# Reshaping a minibinder against EspC

The target is the excreted virulence factor EspC (type VII ESX diderm) from Streptosporangiales, or possibly one domain of it.

Target sequence: MENGYTAGWPGIMRGAGAYDDEATHAREVLRRVTEAFARAGRPMGHDHYGAELEKSFPQLKADVIDAFHAHIADLDRTRDGLRVTAAGYRAADAPEA

Starting binder: QITLKEVLKMLYPMLREIQAKKADEEEDHDEDRIKMLQPMIHLVKPLIREITEAERRQDALEAEAAKASKKGKGKKKKNN

This is the structural model for those sequences.
Amino acid sequence: MENGYTAGWPGIMRGAGAYDDEATHAREVLRRVTEAFARAGRPMGHDHYGAELEKSFPQLKADVIDAFHAHIADLDRTRDGLRVTAAGYRAADAPEA
Amino acid sequence: QITLKEVLKMLYPMLREIQAKKADEEEDHDEDRIKMLQPMIHLVKPLIREITEAERRQDALEAEAAKASKKGKGKKKKNN
Repeated sequence: MENGYTAGWPGIMRGAGAYDDEATHAREVLRRVTEAFARAGRPMGHDHYGAELEKSFPQLKADVIDAFHAHIADLDRTRDGLRVTAAGYRAADAPEA
Repeated sequence: QITLKEVLKMLYPMLREIQAKKADEEEDHDEDRIKMLQPMIHLVKPLIREITEAERRQDALEAEAAKASKKGKGKKKKNN
């Protein structure tokens, strides 16, 4: 099934699909992480070590969520770039039709 | 603009500090304080694991993409 272009446009499209699958998975992870933060953020009123962690907790949550969004955006951009590249190769490989 | 790697730099010292405090409370047999620290470990350790795995999976994807690109270039060199 593979031709002399191991990285031909169908293989590039499969690569784009892999990035799309990973972005979908990363979105599921972000959802679970967000829910975990919501549950952990509920130990208000405890004056032990929870109070110290509570001081840095909002910044930690924001940083984690932002980092996952940036990660997902990078996966999406790479998927899109591969799709553009594949379309270009597909057009160049097409017989005169 | 914060990256997953930058978040890991914050998470590792945080986990280390929480674990050190928990070990101190275990020596003192303070079960109530141990119970207060456990949920934070249950949040931070899985975060580190998930982030590390996400980076590892992206590195694998990038390595596959780079390998496929090099194969294509090498085969193009074969003929005119």

All structures and binding effects here come from computation, not experiment.

## Along the first helix

Does I2S/I18V/L61I weaken the interaction between the binder and the target? Prediction: yes, severely, so the starting design remains the incumbent, the best so far.

In that design, binder I2 rests against target D63 and A67, while L61, on the binder's second helix, meets target A18, Y19 and E22. Binder I18 has no lasting contact. Serine removes a hydrophobic side chain and isoleucine moves leucine's branch toward the backbone. Either could spoil the fit, but the mutant has no reliable docked structure to inspect.

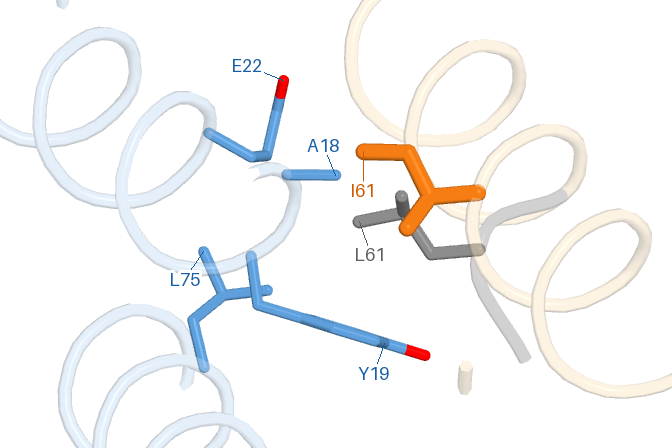
L61I, with the old side chain in gray, the new one in orange, and target A18, Y19, E22 and L75 in blue. Here and below, any dashes link polar atoms that lie close in one sampled model; the discussion ignores those that don't recur across predictions.

I only have budget for mutants expected to improve binding. Does V7S qualify? Prediction: it doesn't; binding drops sharply.

V7, on the binder's first helix, lies against target V64. With serine there, the binder cannot be placed with confidence. A small polar group is probably a poor replacement in a contact that shields hydrocarbon from water.

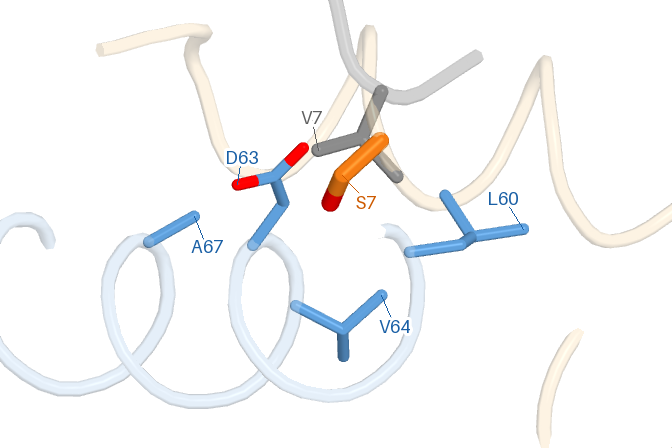
V7S beside target L60, D63, V64 and A67.

How would you describe the impact of L4S/M10A/K21R on binding? Prediction: strongly negative, most likely.

These first-helix residues all touch the target in the incumbent: L4 meets target A67, F68 and H71, M10 meets target D63, and K21 meets target Y49. The mutant finds no convincing position. Arginine preserves the charge, so the hydrophobic bulk lost at binder positions 4 and 10 is the likelier cause, though the substitutions cannot be separated.

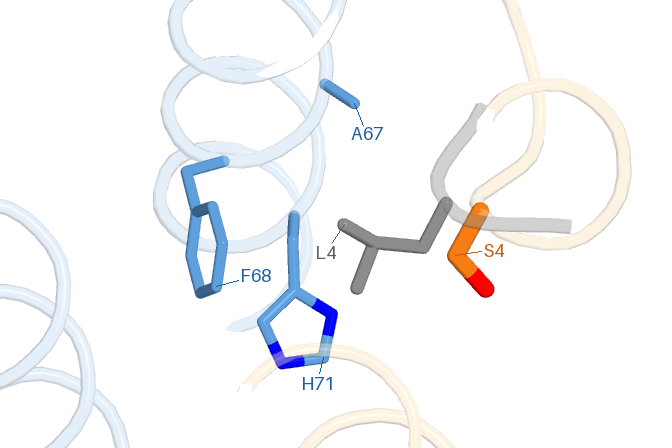
L4S with target A67, F68 and H71, the mutant overlaid on the earlier pose.

## Across both helices

Does E25V/L47R/Q58E undermine the incumbent's modelled hold on the target? Prediction: yes, it undermines it badly.

Binder E25 hydrogen-bonds to target Y49, binder L47 nestles against target V33 and F37, and binder Q58 hydrogen-bonds to target H71 and D74. The mutant's placement is uncertain, and each substitution is suspect. Valine's side chain cannot hydrogen-bond, arginine brings charge to an oily patch, and glutamate may repel target D74.

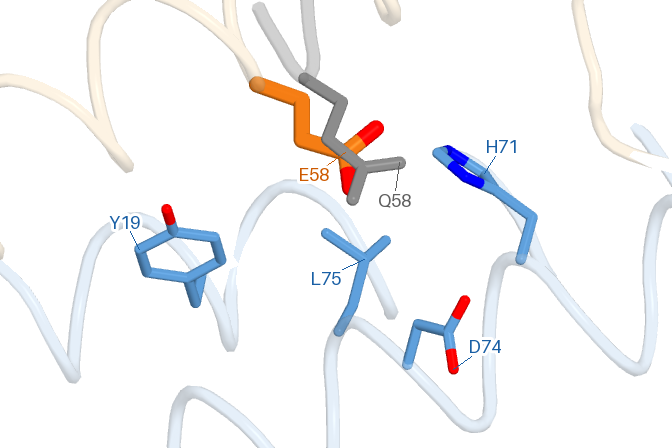
Q58E among target Y19, H71, D74 and L75.

Does binding get worse or better with K67R? Prediction: most likely neither, and the substitution is not kept.

Position 67 on the binder's second helix makes no persistent target contact as lysine or arginine, and its charge stays positive. Elsewhere, binder M36 loses touch with target H46 at no apparent cost.

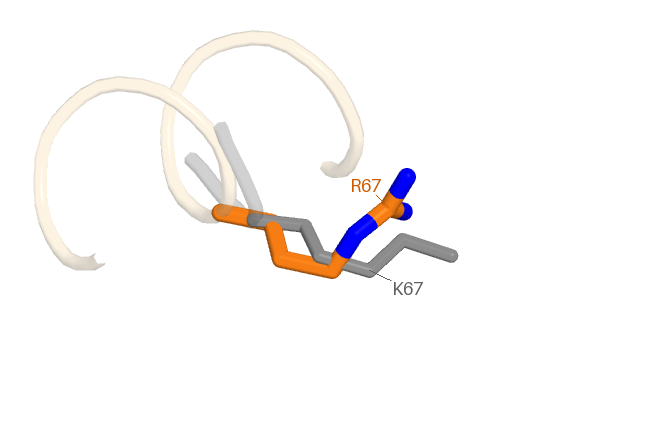
K67R, with no target residue near enough to draw.

Does L37A strengthen or weaken the complex? Prediction: it weakens it greatly.

L37, on the binder's second helix, leans on target Y49. Alanine suits a helix but has little reach, and the mutant lacks a dependable binding mode. This suggests that leucine's hydrophobic bulk matters, whether for covering the tyrosine or for supporting the binder's own fold.

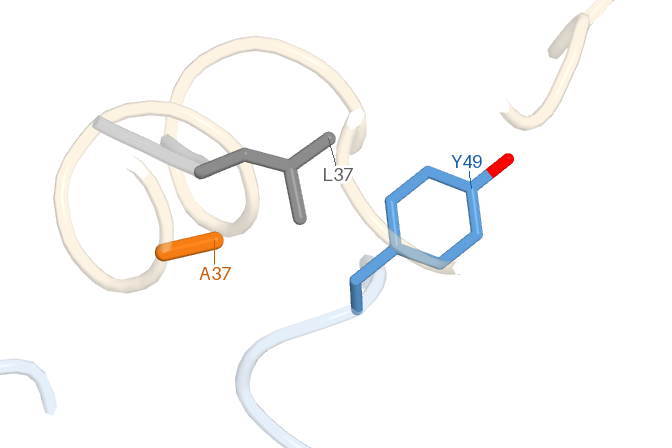
L37A and target Y49, with the mutant superimposed on the earlier pose.

Does L11I weaken the interaction? Prediction: yes, by a wide margin.

Binder L11 contacts target L60 from the first helix. Isoleucine has the same size and is also hydrophobic, yet no clear docking emerges. Shape is the plausible explanation, since a side chain that branches next to the backbone has fewer comfortable orientations in a helix.

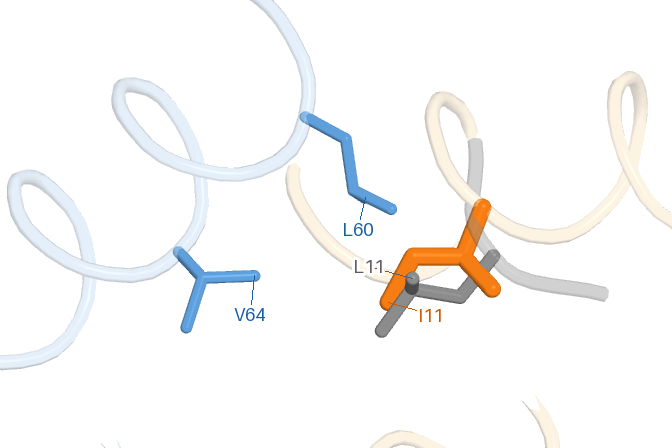
L11I next to target L60 and V64.

## The face of the second helix

With a budget only for predicted improvements, does L61Y qualify? Prediction: it doesn't; binding falls steeply.

Binder L61 fits against target A18, Y19 and E22. Tyrosine brings a larger, rigid ring and a hydroxyl group, and the complex becomes poorly defined. The site may need leucine's particular shape, which would also fit the earlier mutant containing L61I.

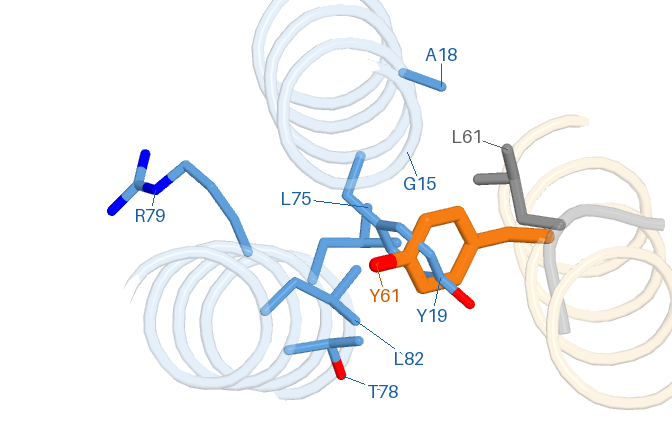
L61Y laid onto the earlier pose, with target G15, A18, Y19, L75, T78, R79 and L82.

What is the impact of L47Q/E50I/A54P on binding? Prediction: very negative, most likely.

Glutamine makes binder position 47 polar where leucine meets target V33 and F37. Isoleucine cannot reproduce the salt bridge from binder E50 to target R32. Binder A54 only grazes target H71, but proline there could kink the helix. With no trustworthy structure for the mutant, any of these may contribute.

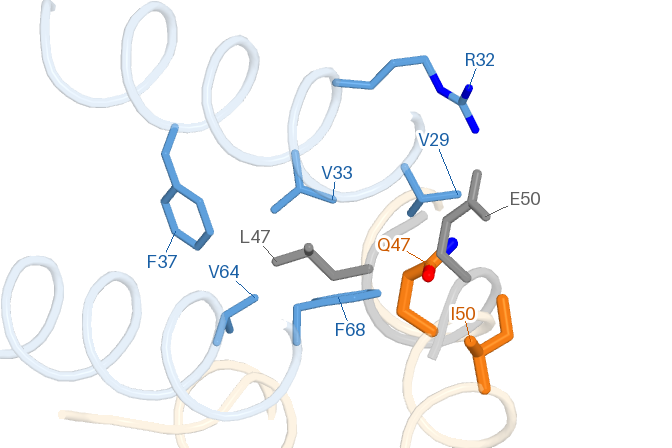
L47Q/E50I overlaid on the earlier pose, with target V29, R32, V33, F37, V64 and F68.

Does I18F/Q58N/K75Q undermine what the incumbent is predicted to do well? Prediction: yes, substantially.

Binder N58 still touches target H71 but lacks glutamine's hydrogen bonds to target H71 and D74, probably because it is a carbon shorter. In the binder's tail, Q75 gives up lysine's contact with target G4, while binder F18 gains only a glancing touch on target L53. The lost hydrogen bonds may matter, but their effect is not isolated.

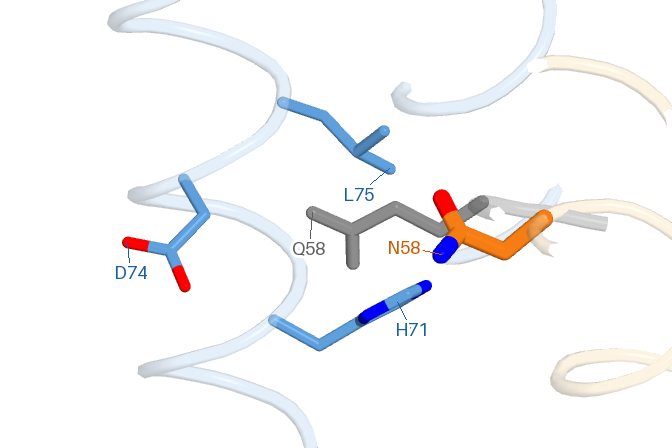
Q58N facing target H71, D74 and L75.

Is binding worse or better with E25D/M36V/L47A? Prediction: much worse, most likely.

Each substitution shortens a contacting side chain. Binder E25 reaches target Y49, binder M36 reaches target H46, and binder L47 covers target V33 and F37. The mutant settles into no credible arrangement. Every mutant so far that replaces L47 fares poorly, which hints at a need for hydrophobic bulk there, although each carries other substitutions.

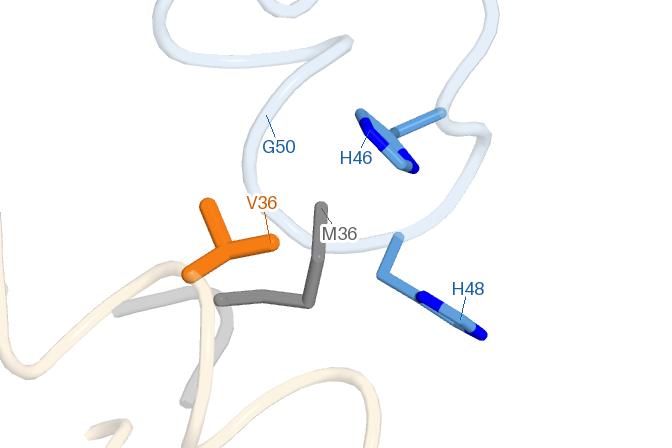
M36V near target H46, H48 and G50, with the mutant placed on the earlier pose.

## The far end of the second helix

Does S69T strengthen or weaken the complex? Prediction: it strengthens it, and this mutant becomes the incumbent.

Binder S69 has no stable partner, whereas T69 brushes target I12 and Y89. Threonine keeps the hydroxyl and adds a methyl group, which may suit those largely nonpolar neighbors. The touch is light, however, and binder M40 loses contact with target L53, so the contacts explain the gain only in part.

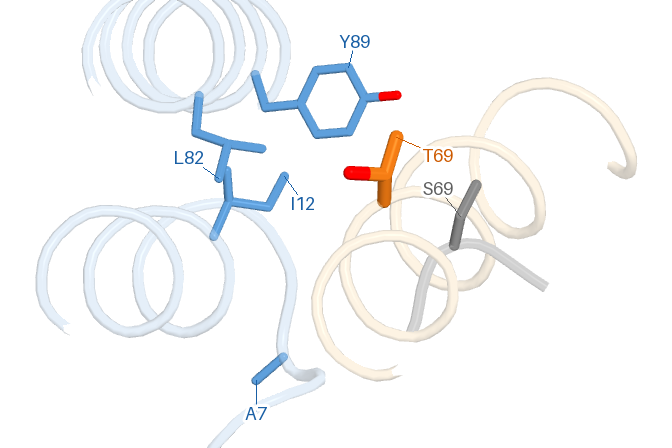
S69T with target A7, I12, L82 and Y89.

Does R33V/E62W/A68Y weaken the interaction? Prediction: yes, it weakens it, so only S69T carries forward.

Binder A68 touches target I12, and tyrosine extends that contact to target Y5 and G11. But the binder shifts, and the backbone hydrogen bond between binder E62 and target Y19 gives way to a faint touch from tryptophan. Binder position 33 has no regular contact in either design. The large rings may displace the binder more than they help it.

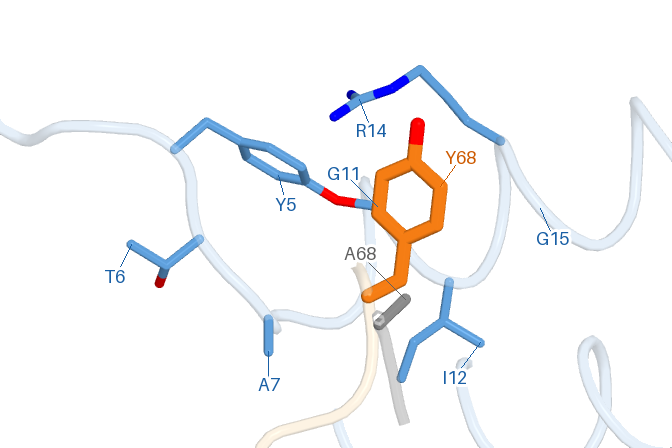
A68Y alongside target Y5, T6, A7, G11, I12, R14 and G15.

If I can only afford mutants with better predicted binding, does A54L/A65V/K77S qualify? Prediction: it qualifies; binding goes up. All three substitutions join S69T in the new incumbent.

Where binder A54 only skims target H71, leucine reaches target A26, V29 and F68. Binder position 65 trades alanine's contact with target L82 for valine's with target G15 and Y19, and tail position 77 stays unengaged. As the binder shifts, its R57 gains contact with target H25 and its Q58 loses the hydrogen bond to target H71. Better hydrophobic filling is the likely benefit, though no single substitution can claim it.

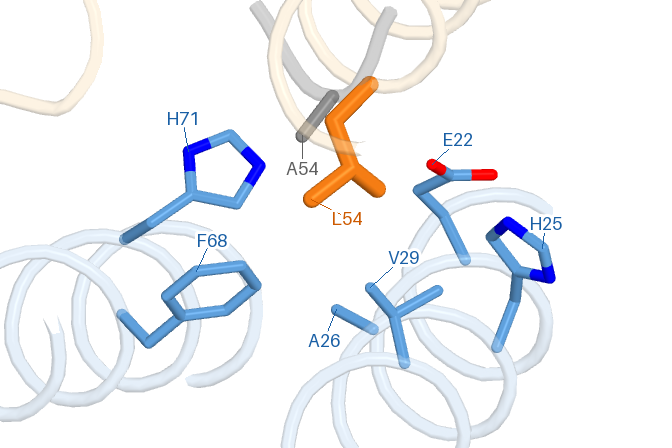
A54L amid target E22, H25, A26, V29, F68 and H71.

## The edges and the central patch

How would you describe the impact of R33Q? Prediction: negligible, most likely, and the incumbent stays.

In this incumbent, binder R33 lies against target Y49 and hydrogen-bonds to it. The shorter, neutral glutamine hardly reaches that tyrosine. The bond seems dispensable, perhaps because water can satisfy the same polar groups.

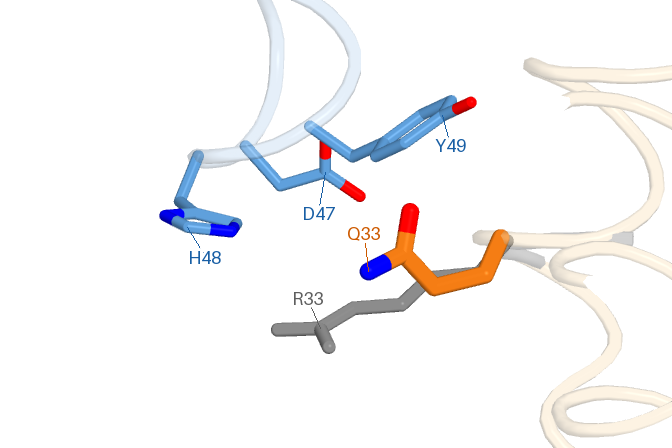
R33Q beside target D47, H48 and Y49.

Does E25T/L43A/E50R undermine the incumbent's modelled fit? Prediction: yes, heavily.

The binder docks differently. Its L43 had covered target A36, F37, A40 and F57, but alanine just grazes target V29. Reversing the charge at binder position 50 replaces the salt bridge to target R32 with one to target E22. Binder position 25 has no lasting contact before or after. Lost bulk and reversed charge may together pull the helix out of register, and the new salt bridge does not appear to compensate.

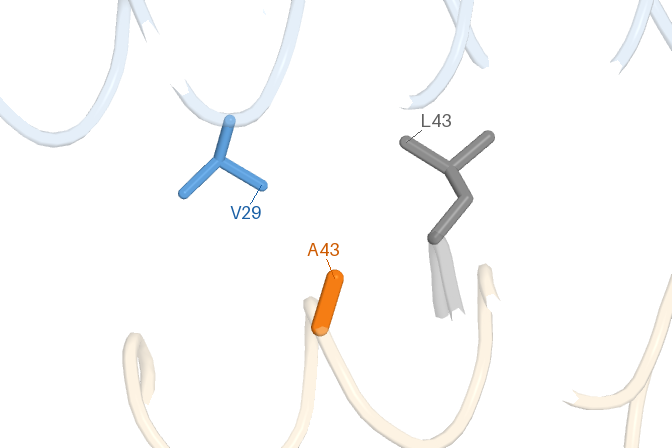
L43A and target V29, with the old binder laid onto the new pose.

Does binding get worse or better with K76F? Prediction: most likely neither, so the lysine stays.

Position 76 lies in the binder's tail, where neither residue holds on to the target. A hydrophobic ring presumably offers little without a surface to cover. Binder M40 picks up a contact with target M44, with no evident benefit.

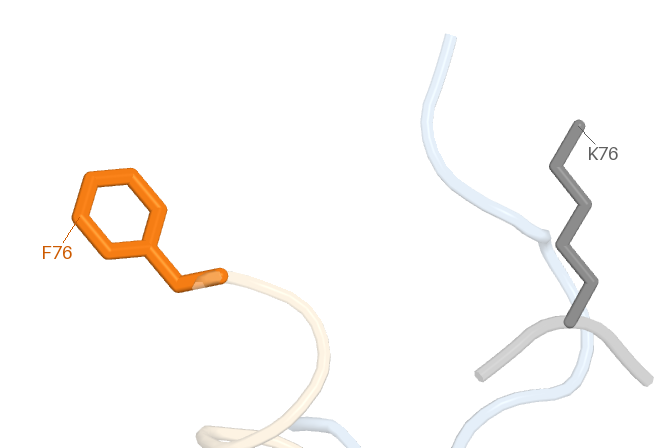
K76F, with the old binder overlaid on the new pose and no target residue close enough to show.

Does L4F/L43V/E62Q strengthen or weaken the complex? Prediction: it does neither, and the incumbent stands.

Binder F4 keeps leucine's contacts with target A67, F68 and H71. Binder V43 retains only target F37 from leucine's wider patch, and binder position 62 still brushes target Y19. Elsewhere, binder I18 and Q58 gain contacts with target L53 and L75 respectively, while binder Q1 leaves target A70. Staying hydrophobic at positions 4 and 43 may be enough, or gains and losses may cancel.

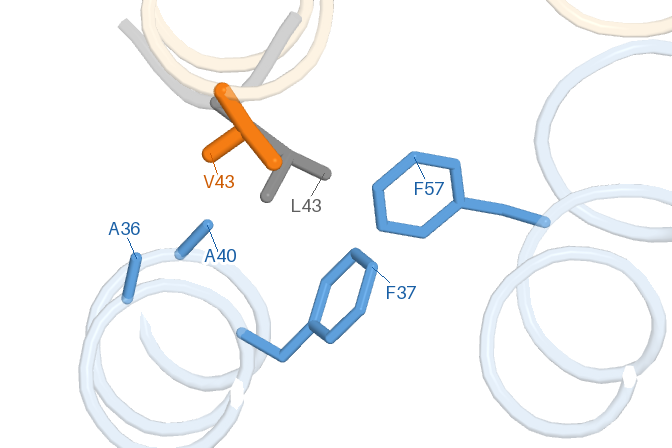
L43V against target A36, F37, A40 and F57.

## The whole interface

The best design carries A54L/A65V/S69T/K77S. It is predicted to bind far better than the start, and its interface is modelled with confidence.

Final binder: QITLKEVLKMLYPMLREIQAKKADEEEDHDEDRIKMLQPMIHLVKPLIREITELERRQDALEAEVAKATKKGKGKKSKNN

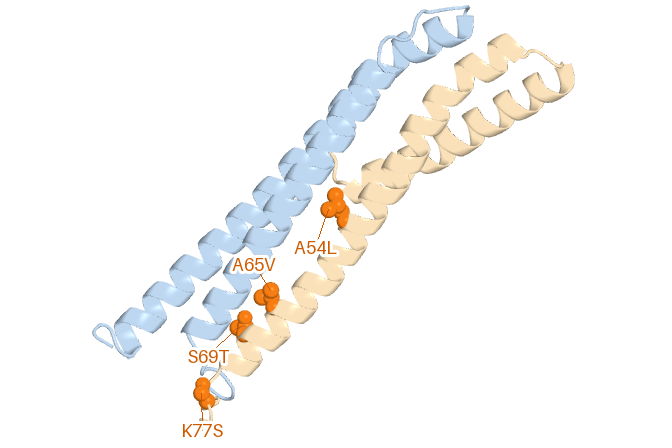
The final complex, with the target in pale blue, the binder in pale orange, and the side chains of A54L/A65V/S69T/K77S as orange spheres.

The predictions favor a hydrophobic stripe along the binder's second helix. L43, L47, I51 and L54 cover the target surface around V29, V33, F37 and F68, and binder L61 and V65 continue past target Y19. Beside this stripe, an acidic binder residue at 50 pairs with target R32, and a basic one at 57 pairs with target E22. Threonine is preferred to serine at binder position 69.

On the first helix, the predictions favor a large hydrophobic residue at position 4, facing target F68, and valine at 7, facing target V64. Single substitutions in the starting binder also argue for keeping leucine at 11, 37 and 61, although L11 and L37 are not among the final design's steady contacts. Binder positions 33, 67 and 76 tolerate the single substitutions tried.

The mutants predicted to bind worse suggest avoiding polar residues or alanine at the hydrophobic contacts, tyrosine at binder position 61, charge reversal at 50 and proline within the helix, though the last two appear only in combinations. Overall, the predictions favor preserving well-fitted hydrophobic side chains and moderately enlarging small ones that face the target.